# Editing a minibinder against ribosomal protein uS7

The starting design is a 65-residue minibinder that rests two helices against its target, uS7, a protein of the small bacterial ribosomal subunit. All structures and binding outcomes here are computed, not measured.

Target sequence: MINELAQDQNTEQRNRELNRREQKFLFRTTNKNMPRHSYKKRVFKKDKLFDSLEVAKLINYIMINGKKSVAEGLVYKVMDELKKQFDEPLKLLHLAIENVAPIHEVKARRLGGASYLVPTEVRRERKLKLALNWIIDAAKARTNKEFHTFDQKLLAEIVEASKNQGAAIAKKLQTEKLADANKAFSHLKW

Starting design: EEFSEEELLQEAMDMAAYFLENGYVRGLQAYTRLLEAYIDGDKDAFRRTYREVRRAYLEARRENQ

Predicted structure:
């Protein structure tokens, strides 16, 4: 049933554009050299601590009410503390993100009047988003027994995640377990 | 009247979709255990976990009210 929906819309469109027409589609060939490349494409705002998409995304996800400088301060403090304990703080952060990022998750789909959870692979940009948000959520959930500030909680969570431990890792495992169970169920069919 | 495991699973799938859409983690965890009980063929565990899923669903619906 589902596979019978789409059908013939692609063929005619392709052929209309390919009709030899005027061949002027040869438009002028020459290259315009786009010489006026954007002179200010390289406007930069370099930070002393990093030049990393992962750090930039962490700052964005922590930021509240557009207060980027507050979020930057928190993240820079965490990175400085990581540098004191580890030789390569960016590699440690990357490892934590890789460990937390799920390979599969589920999506809800409706078929025949019923809903199903369908396993799906997680794309790269979404892996980063999920991993960072789960680390942030896990840090927020830490008790104040050992740590009073969010930056200390976040530091602890990142270190544990790099060792495959902590609540963010637990969330990743839950997410993948749900996907695996739904895959096995789909295989049984009844 | 008594429903079959397959009928209960169909109901639970609708509840699981609700849990997913509303971010209700406890419900998704219960649903995962239900699937595992079904796959393992453990009928007592299946019925126990189904009641857990339904309880989570009723709680989630109350919190959205």

Every target residue named below is numbered above 100; lower numbers belong to the binder.

The binder's first helix lies mainly along the target's strands. Leu20 meets Val106, Lys107 and Ala108, Ala16 touches Leu117, and Asp14 hydrogen-bonds to the backbone of Ser115. The second helix follows a target helix, running from Gln29 at Gln174 to Tyr38 at Leu188. Both helices gather around the target's Phe185.

Each round edits the best design so far, called the reference, and is compared with it.

## Round 1: Ala17Ile, Leu35Phe, Glu36Met

With these edits, does the binder become less sticky toward the target?

Prediction: Yes, less sticky.

In the reference, Ala17 grazes Ala108, Ser115 and Leu117, Leu35 nestles against Ala181, Asn182 and Phe185, and Glu36 forms a salt bridge with Lys177. The variant has no reliable placement, so its contacts are unknown. Larger side chains at 17 and 35 may crowd the interface. The starting design stays.

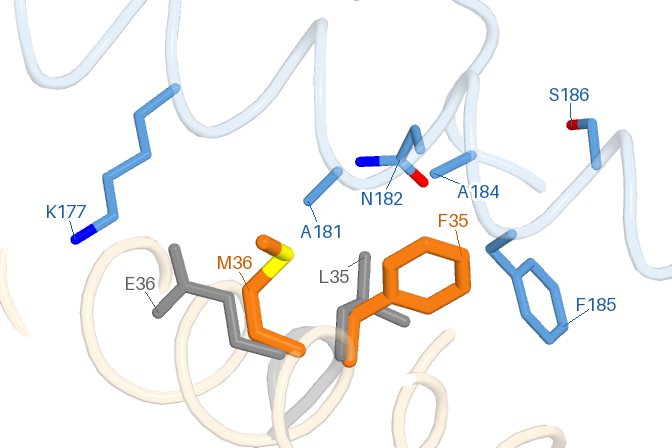
Leu35Phe and Glu36Met overlaid on the reference pose near Lys177, Ala181 and Phe185, with old side chains gray, new ones orange and target residues blue. Only one of the repeated predictions is pictured each time, with dashes for its possible hydrogen bonds; a bond that most other predictions lack is treated as absent in the text.

## Round 2: Leu20Tyr, Leu35Phe, Glu36Arg

What is the effect of these edits on binding?

Prediction: Negative, and strongly so.

No convincing complex emerges. Aromatic rings may be too bulky for the places Leu20 fills on the strands and Leu35 on the target helix. Arginine at 36 would also face Lys177 with a like charge. The edits are dropped.

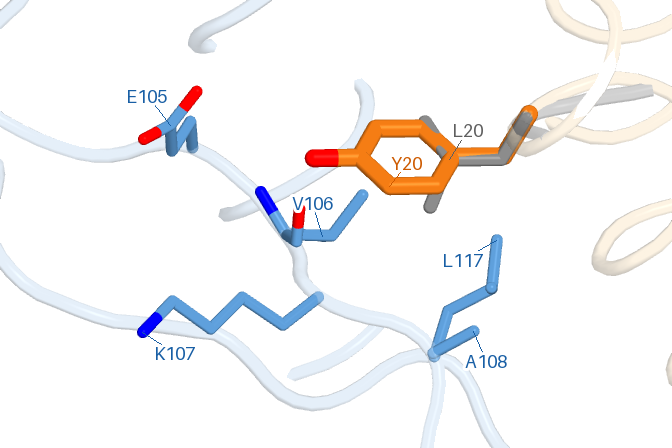
Leu20Tyr overlaid on the reference pose beside Val106, Lys107 and Ala108.

## Round 3: Glu6Asn, Leu35Pro

If the reference acquires this pair, which way does binding move?

Prediction: Downward, most likely.

Glu6 has no lasting target contact here, while Leu35 lies in the middle of the interface. Proline lacks the backbone NH that a helix needs, so it could both distort the second helix and give up the packing on Phe185. The variant's position is uncertain, and it is set aside.

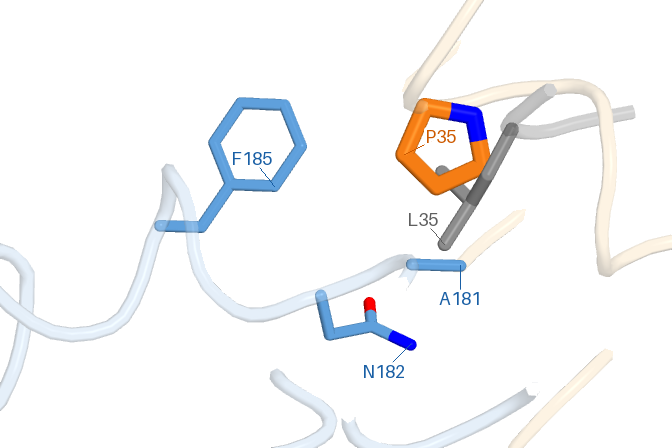
Leu35Pro with Ala181, Asn182 and Phe185.

## Round 4: Leu28Trp, Tyr31Val, Tyr38Phe

Does this variant weaken or strengthen association with the target?

Prediction: It weakens it greatly.

Leu28 leans on Leu178, Tyr31 spans Leu117 and Leu178, and Tyr38 covers Phe185 and Leu188. Valine is probably too short to link strand and helix as Tyr31 does, and tryptophan may not fit at 28. With no dependable pose, these remain guesses. The reference holds.

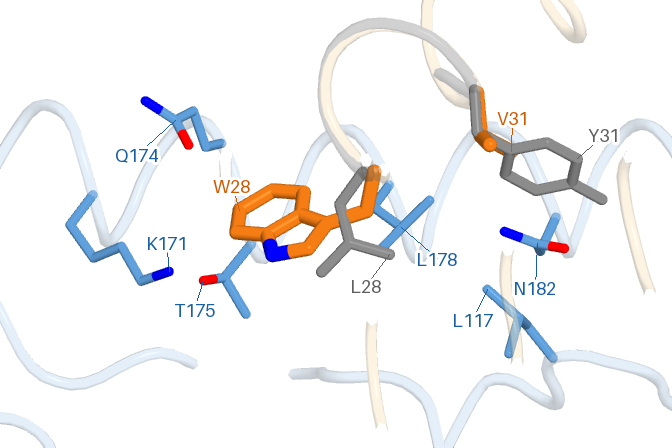
Leu28Trp and Tyr31Val overlaid on the reference pose near Leu117 and Leu178.

## Round 5: Leu9Met, Ala17Ser, Tyr31Phe

Would these edits help or hurt the interaction?

Prediction: Hurt, badly.

The changes look mild, yet the binder finds no settled position. Methionine replaces the leucine touching Phe185, serine adds polarity close to Leu117, and phenylalanine keeps the ring at 31 but loses its hydroxyl. The old contacts do not explain so large a fall. None is kept.

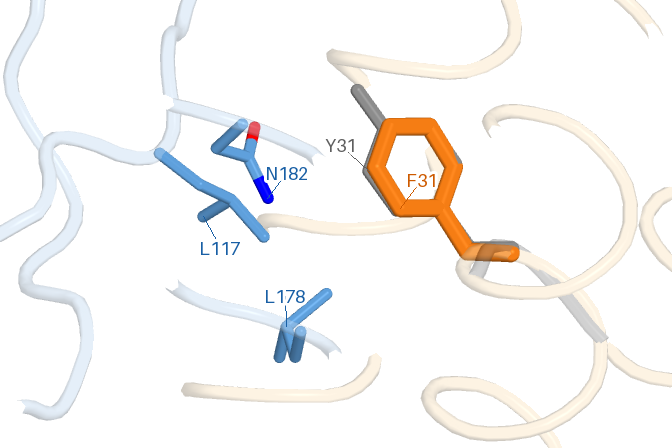
Tyr31Phe overlaid on the reference pose among Leu117, Leu178 and Asn182.

## Round 6: Glu6Gly, Met13Leu, Ala16Leu

Do these edits make the binder less sticky?

Prediction: Yes, much less.

Met13 reaches both Tyr116 and Phe185, which a shorter, branched leucine may not manage. Ala16 already touches Leu117, suggesting little spare room, and glycine tends to loosen helices. The variant cannot be placed with confidence and is discarded.

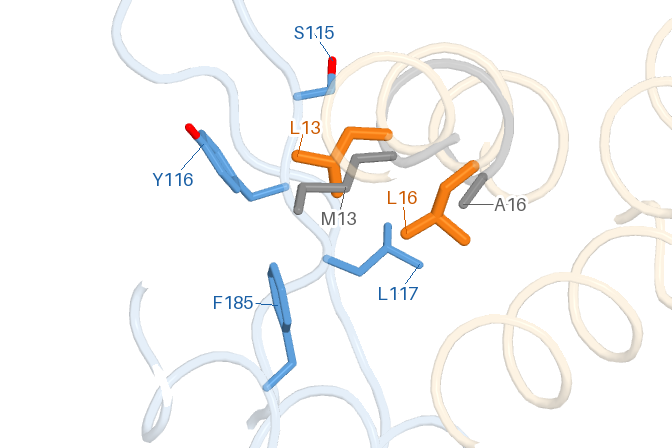
Met13Leu and Ala16Leu overlaid on the reference pose near Tyr116, Leu117 and Phe185.

## Round 7: Tyr31Leu, Leu35Tyr, Ile39Leu

How do these edits affect binding?

Prediction: Negatively, by a wide margin.

Along the second helix, the ring over Leu117 and Leu178 disappears, a new one arrives where Leu35 meets Ala181, and the side chain on Ala184 changes its branching. No trustworthy pose results. Shape probably matters here as well as greasiness. The reference is unchanged.

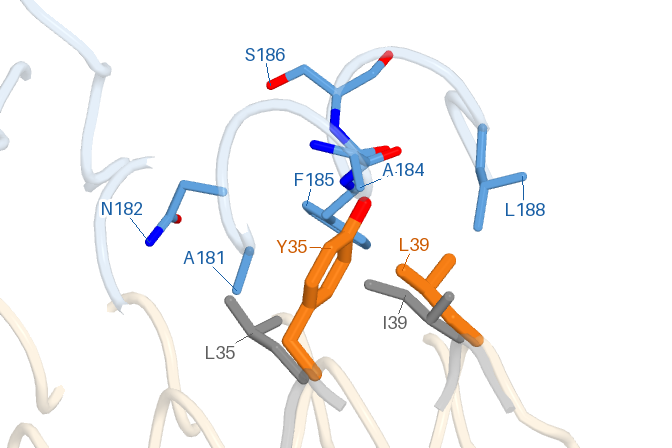
Leu35Tyr and Ile39Leu overlaid on the reference pose along Ala181, Ala184 and Phe185.

## Round 8: Asp14Trp, Tyr38Leu

Suppose the reference takes on these edits: where does binding go?

Prediction: Most likely down.

Tryptophan cannot accept a backbone hydrogen bond from Ser115 as aspartate can, and leucine offers Phe185 and Leu188 less surface than tyrosine. Either loss could matter, though the variant's placement is too uncertain to tell. Both edits are left behind.

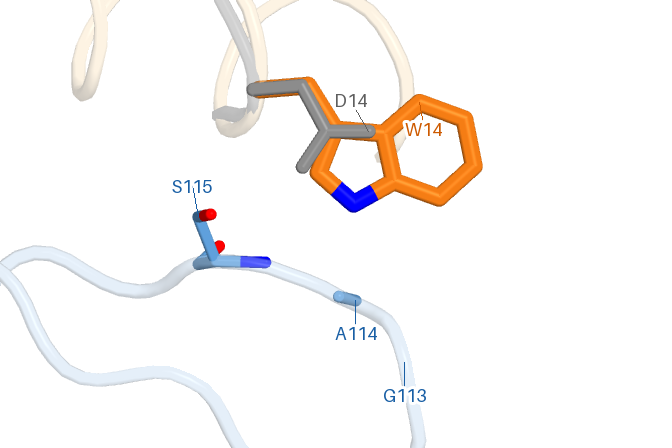
Asp14Trp overlaid on the reference pose next to Ala114 and Ser115.

## Round 9: Met13Asn, Asp14Tyr

Is the association weaker or stronger with this pair?

Prediction: Weaker.

Asparagine is short and polar, probably a poor substitute for methionine against the rings of Tyr116 and Phe185. Tyrosine removes the compact carboxylate that bonds to Ser115. No clear binding arrangement appears, and the starting design remains the reference.

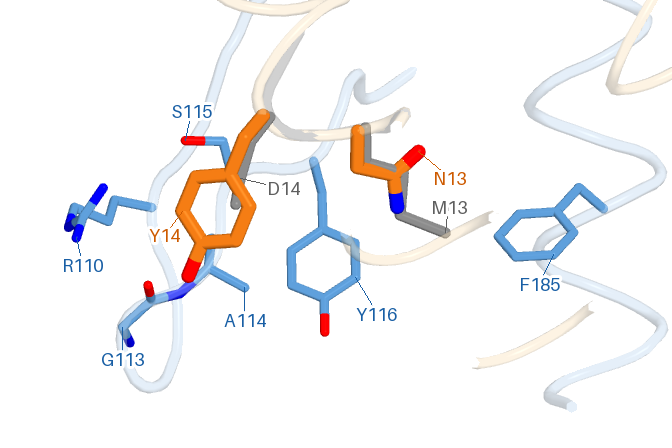
Met13Asn and Asp14Tyr overlaid on the reference pose near Ser115, Tyr116 and Phe185.

## Round 10: Leu9Ala, Gln29Asp

Does this pair help or hurt the interaction?

Prediction: It helps.

Gln29 simply rests against Gln174, whereas Asp29 hydrogen-bonds to it, a carboxylate being a good acceptor for an amide NH. Ala9, though smaller, still touches Phe185. Elsewhere, Tyr31 gains a hydrogen bond to Asn182 and Leu28 loses contact with Leu178. The new bonds may explain the gain, but neither edit is tested alone. Both enter the reference.

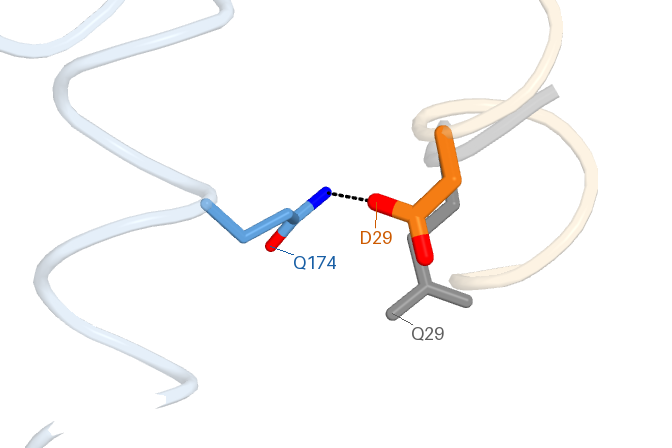
Gln29Asp beside Gln174.

## Round 11: Asp29Gln, Thr32Leu, Glu36Gln

Is the binder less sticky with these edits?

Prediction: Yes, it loses some grip.

The binder shifts, and the hydrogen bond from position 29 to Gln174 fades to a glancing touch. Leu32 keeps the threonine's contacts with Lys177 and Leu178 and adds Gln174. Glu36, by now only brushing Lys177, becomes a glutamine with no stable partner. The extra packing apparently fails to offset the polar losses, so the round 10 design stays.

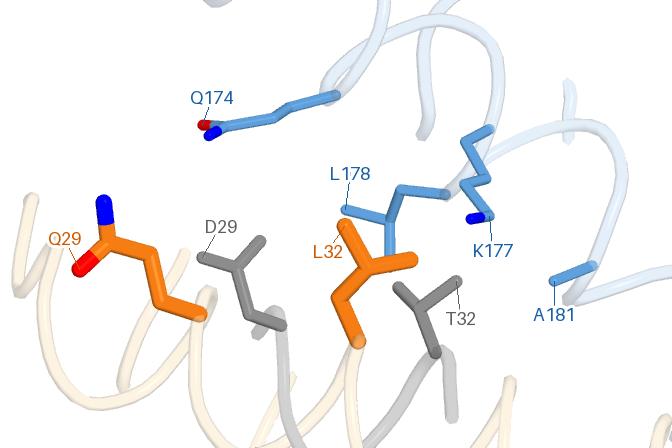
Thr32Leu and Asp29Gln near Gln174, Lys177 and Leu178.

## Round 12: Ala17Ser, Gly23Lys, Asp29Gln

What verdict describes the effect of these edits on binding?

Prediction: Negative, sharply so.

The variant lacks a credible pose. It gives up the aspartate that bonds to Gln174 and, like round 5, puts serine near Leu117. Gly23 has no regular target contact, but it sits in the loop between the helices, where glycine's flexibility may help the chain turn. Nothing carries forward.

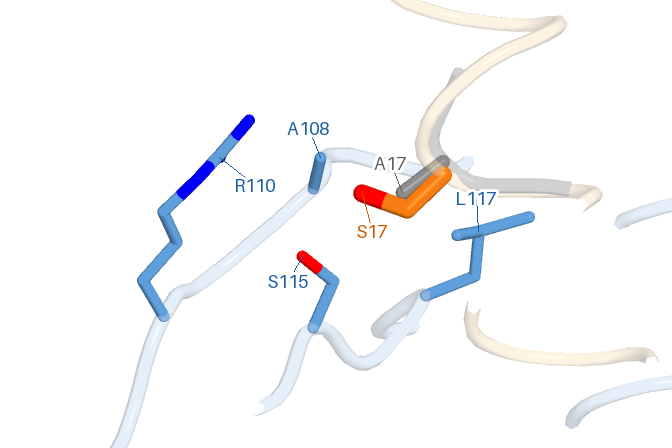
Ala17Ser overlaid on the reference pose among Ala108, Ser115 and Leu117.

## Round 13: Glu21Tyr, Glu36His

Were the reference to gain these edits, how would binding move?

Prediction: Steeply downward, most likely.

In the reference, Glu21 forms a salt bridge with Arg110, which a neutral tyrosine cannot reproduce. Glu36 has only a faint contact to lose, so position 21 is the likelier cause, although no secure pose confirms it. The pair is rejected.

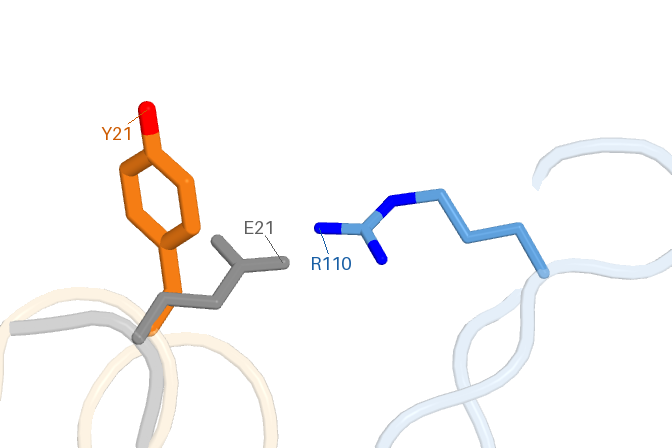
Glu21Tyr overlaid on the reference pose beside Arg110.

## Round 14: Leu20Pro, Glu21Arg, Glu36Pro

Do these edits weaken or strengthen the association?

Prediction: They weaken it severely.

Each helix receives a proline, one replacing the leucine that covers Val106, Lys107 and Ala108. Arginine at 21 would turn attraction to Arg110 into repulsion. Fold and interface may both suffer, and no definite complex forms in the prediction. The reference stands.

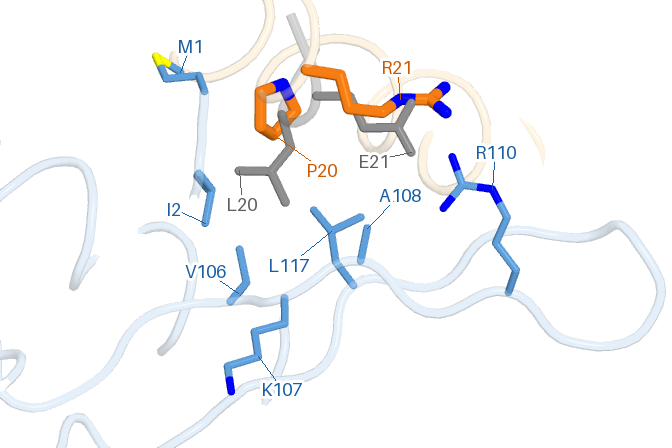
Leu20Pro and Glu21Arg overlaid on the reference pose near Val106, Ala108 and Arg110.

## Round 15: Phe3Leu, Val25Trp, Arg26Lys

Would this set help or hurt the interaction?

Prediction: Help, a great deal.

Val25 hardly reaches Lys171 and Gln174, but Trp25 lies against both, and against Thr175 and Leu178. Its broad ring suits a surface of hydrocarbon stems and polar tips. The binder shifts, and Leu28 regains Leu178. Positions 3 and 26 make no persistent target contact before or after, so tryptophan is the probable source of the gain, though it is not isolated. All three edits join the reference.

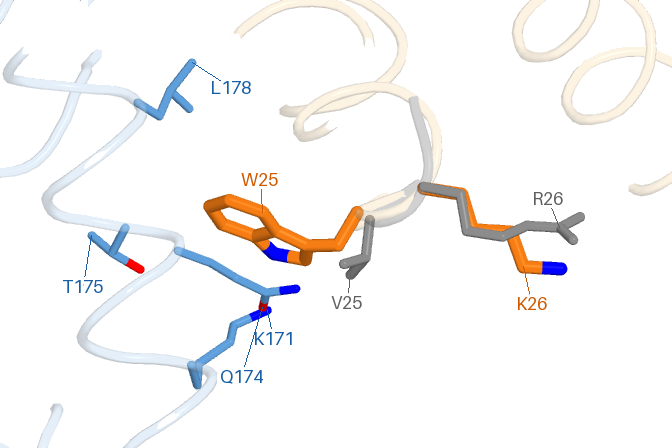
Val25Trp and Arg26Lys with Lys171, Gln174, Thr175 and Leu178.

## Round 16: Leu20Ser, Glu21His, Trp25Tyr

Does this variant stick less well to the target?

Prediction: Yes, far less well.

Serine is too small to cover the strands as Leu20 does, histidine lacks the negative charge that pairs with Arg110, and tyrosine has a smaller ring than Trp25. The binder's location becomes doubtful, and the causes cannot be separated. The round 15 design is retained.

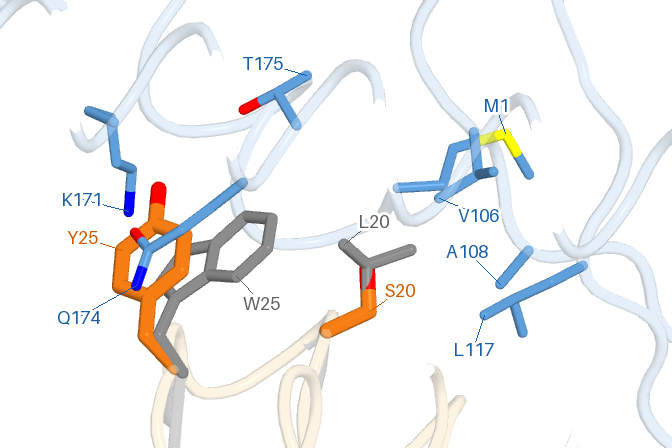
Trp25Tyr and Leu20Ser overlaid on the reference pose near Val106, Ala108, Lys171 and Gln174.

## Round 17: Met13His, Leu28Asp, Thr32Glu

Put, what do these edits do to binding?

Prediction: Negative, and heavily so.

Here Met13 contacts Ser115, Tyr116 and Phe185, Leu28 contacts Leu178, and Thr32 contacts Lys177. Glutamate might pair with that lysine, but burying aspartate against Leu178 should be costly, and histidine is stiffer and more polar than methionine. No firm pose is found, and the edits are not adopted.

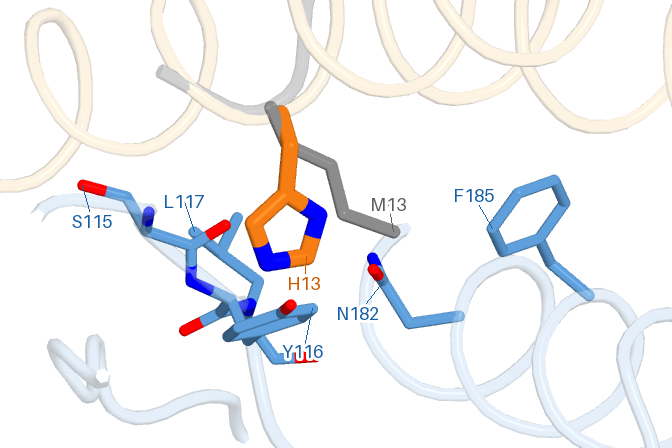
Met13His overlaid on the reference pose near Ser115, Tyr116 and Phe185.

## Round 18: Ala9Leu, Phe19Met, Glu36Leu

If these edits enter the reference, which direction does binding take?

Prediction: Upward, most likely.

Glu36 only skims Lys177, whereas Leu36 settles on Ala181, a natural nonpolar partner. Leucine returns to position 9, still on Phe185, and position 19 stays clear of the target. Glu6 gains a salt bridge with Lys189, while Tyr31 loses its bond to Asn182 and Ile39 its contact with Leu188. Added hydrophobic packing and the salt bridge plausibly outweigh those losses. All three edits are kept.

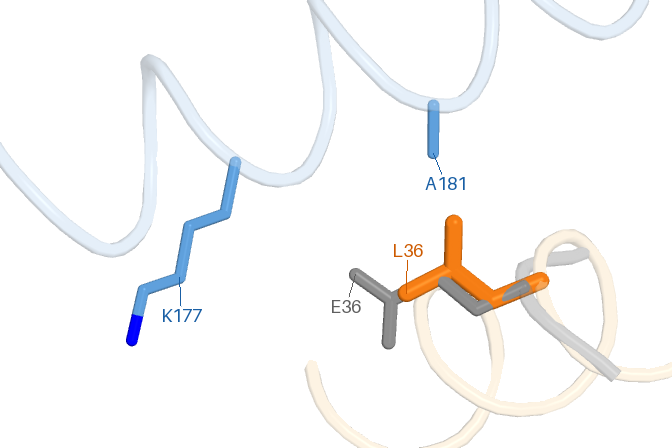
Glu36Leu beside Lys177 and Ala181.

## The final design

The round 18 design is the best overall, with a confidently modelled interface and predicted binding far better than at the start. It carries Phe3Leu, Phe19Met, Val25Trp, Arg26Lys, Gln29Asp and Glu36Leu.

Final sequence: EELSEEELLQEAMDMAAYMLENGYWKGLDAYTRLLLAYIDGDKDAFRRTYREVRRAYLEARRENQ

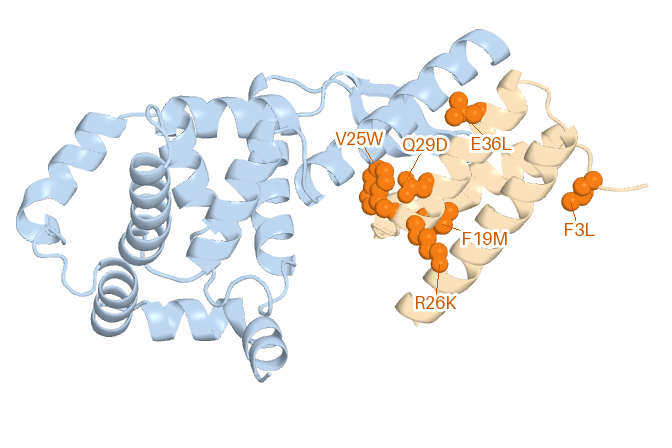
The whole final complex, with the target pale blue, the binder pale orange and side chains that differ from the start as orange spheres.

## What this target wants from a binder

Every round combines edits, so preferences at single positions are inferences. The predictions favor hydrophobic and aromatic cover around the target's Phe185, supplied by Leu9, Met13, Leu35, Tyr38 and Ile39, with alanine also tolerated at 9. Along the same target helix, they favor a broad tryptophan at 25, leucine at 28 on Leu178, tyrosine at 31 reaching across to Leu117, and leucine at 36 on Ala181. Against the strands, they favor leucine at 20 and small alanines at 16 and 17.

Around this core, the favored design sets acidic side chains against polar partners: Glu6 with Lys189, Asp14 with Ser115, Glu21 with Arg110 and Asp29 with Gln174.

The predictions argue against prolines in the helices, aromatic rings at 14, 20 or 35, polar replacements at 13, 20 or 28, and losing the negative charge at 21 or 29.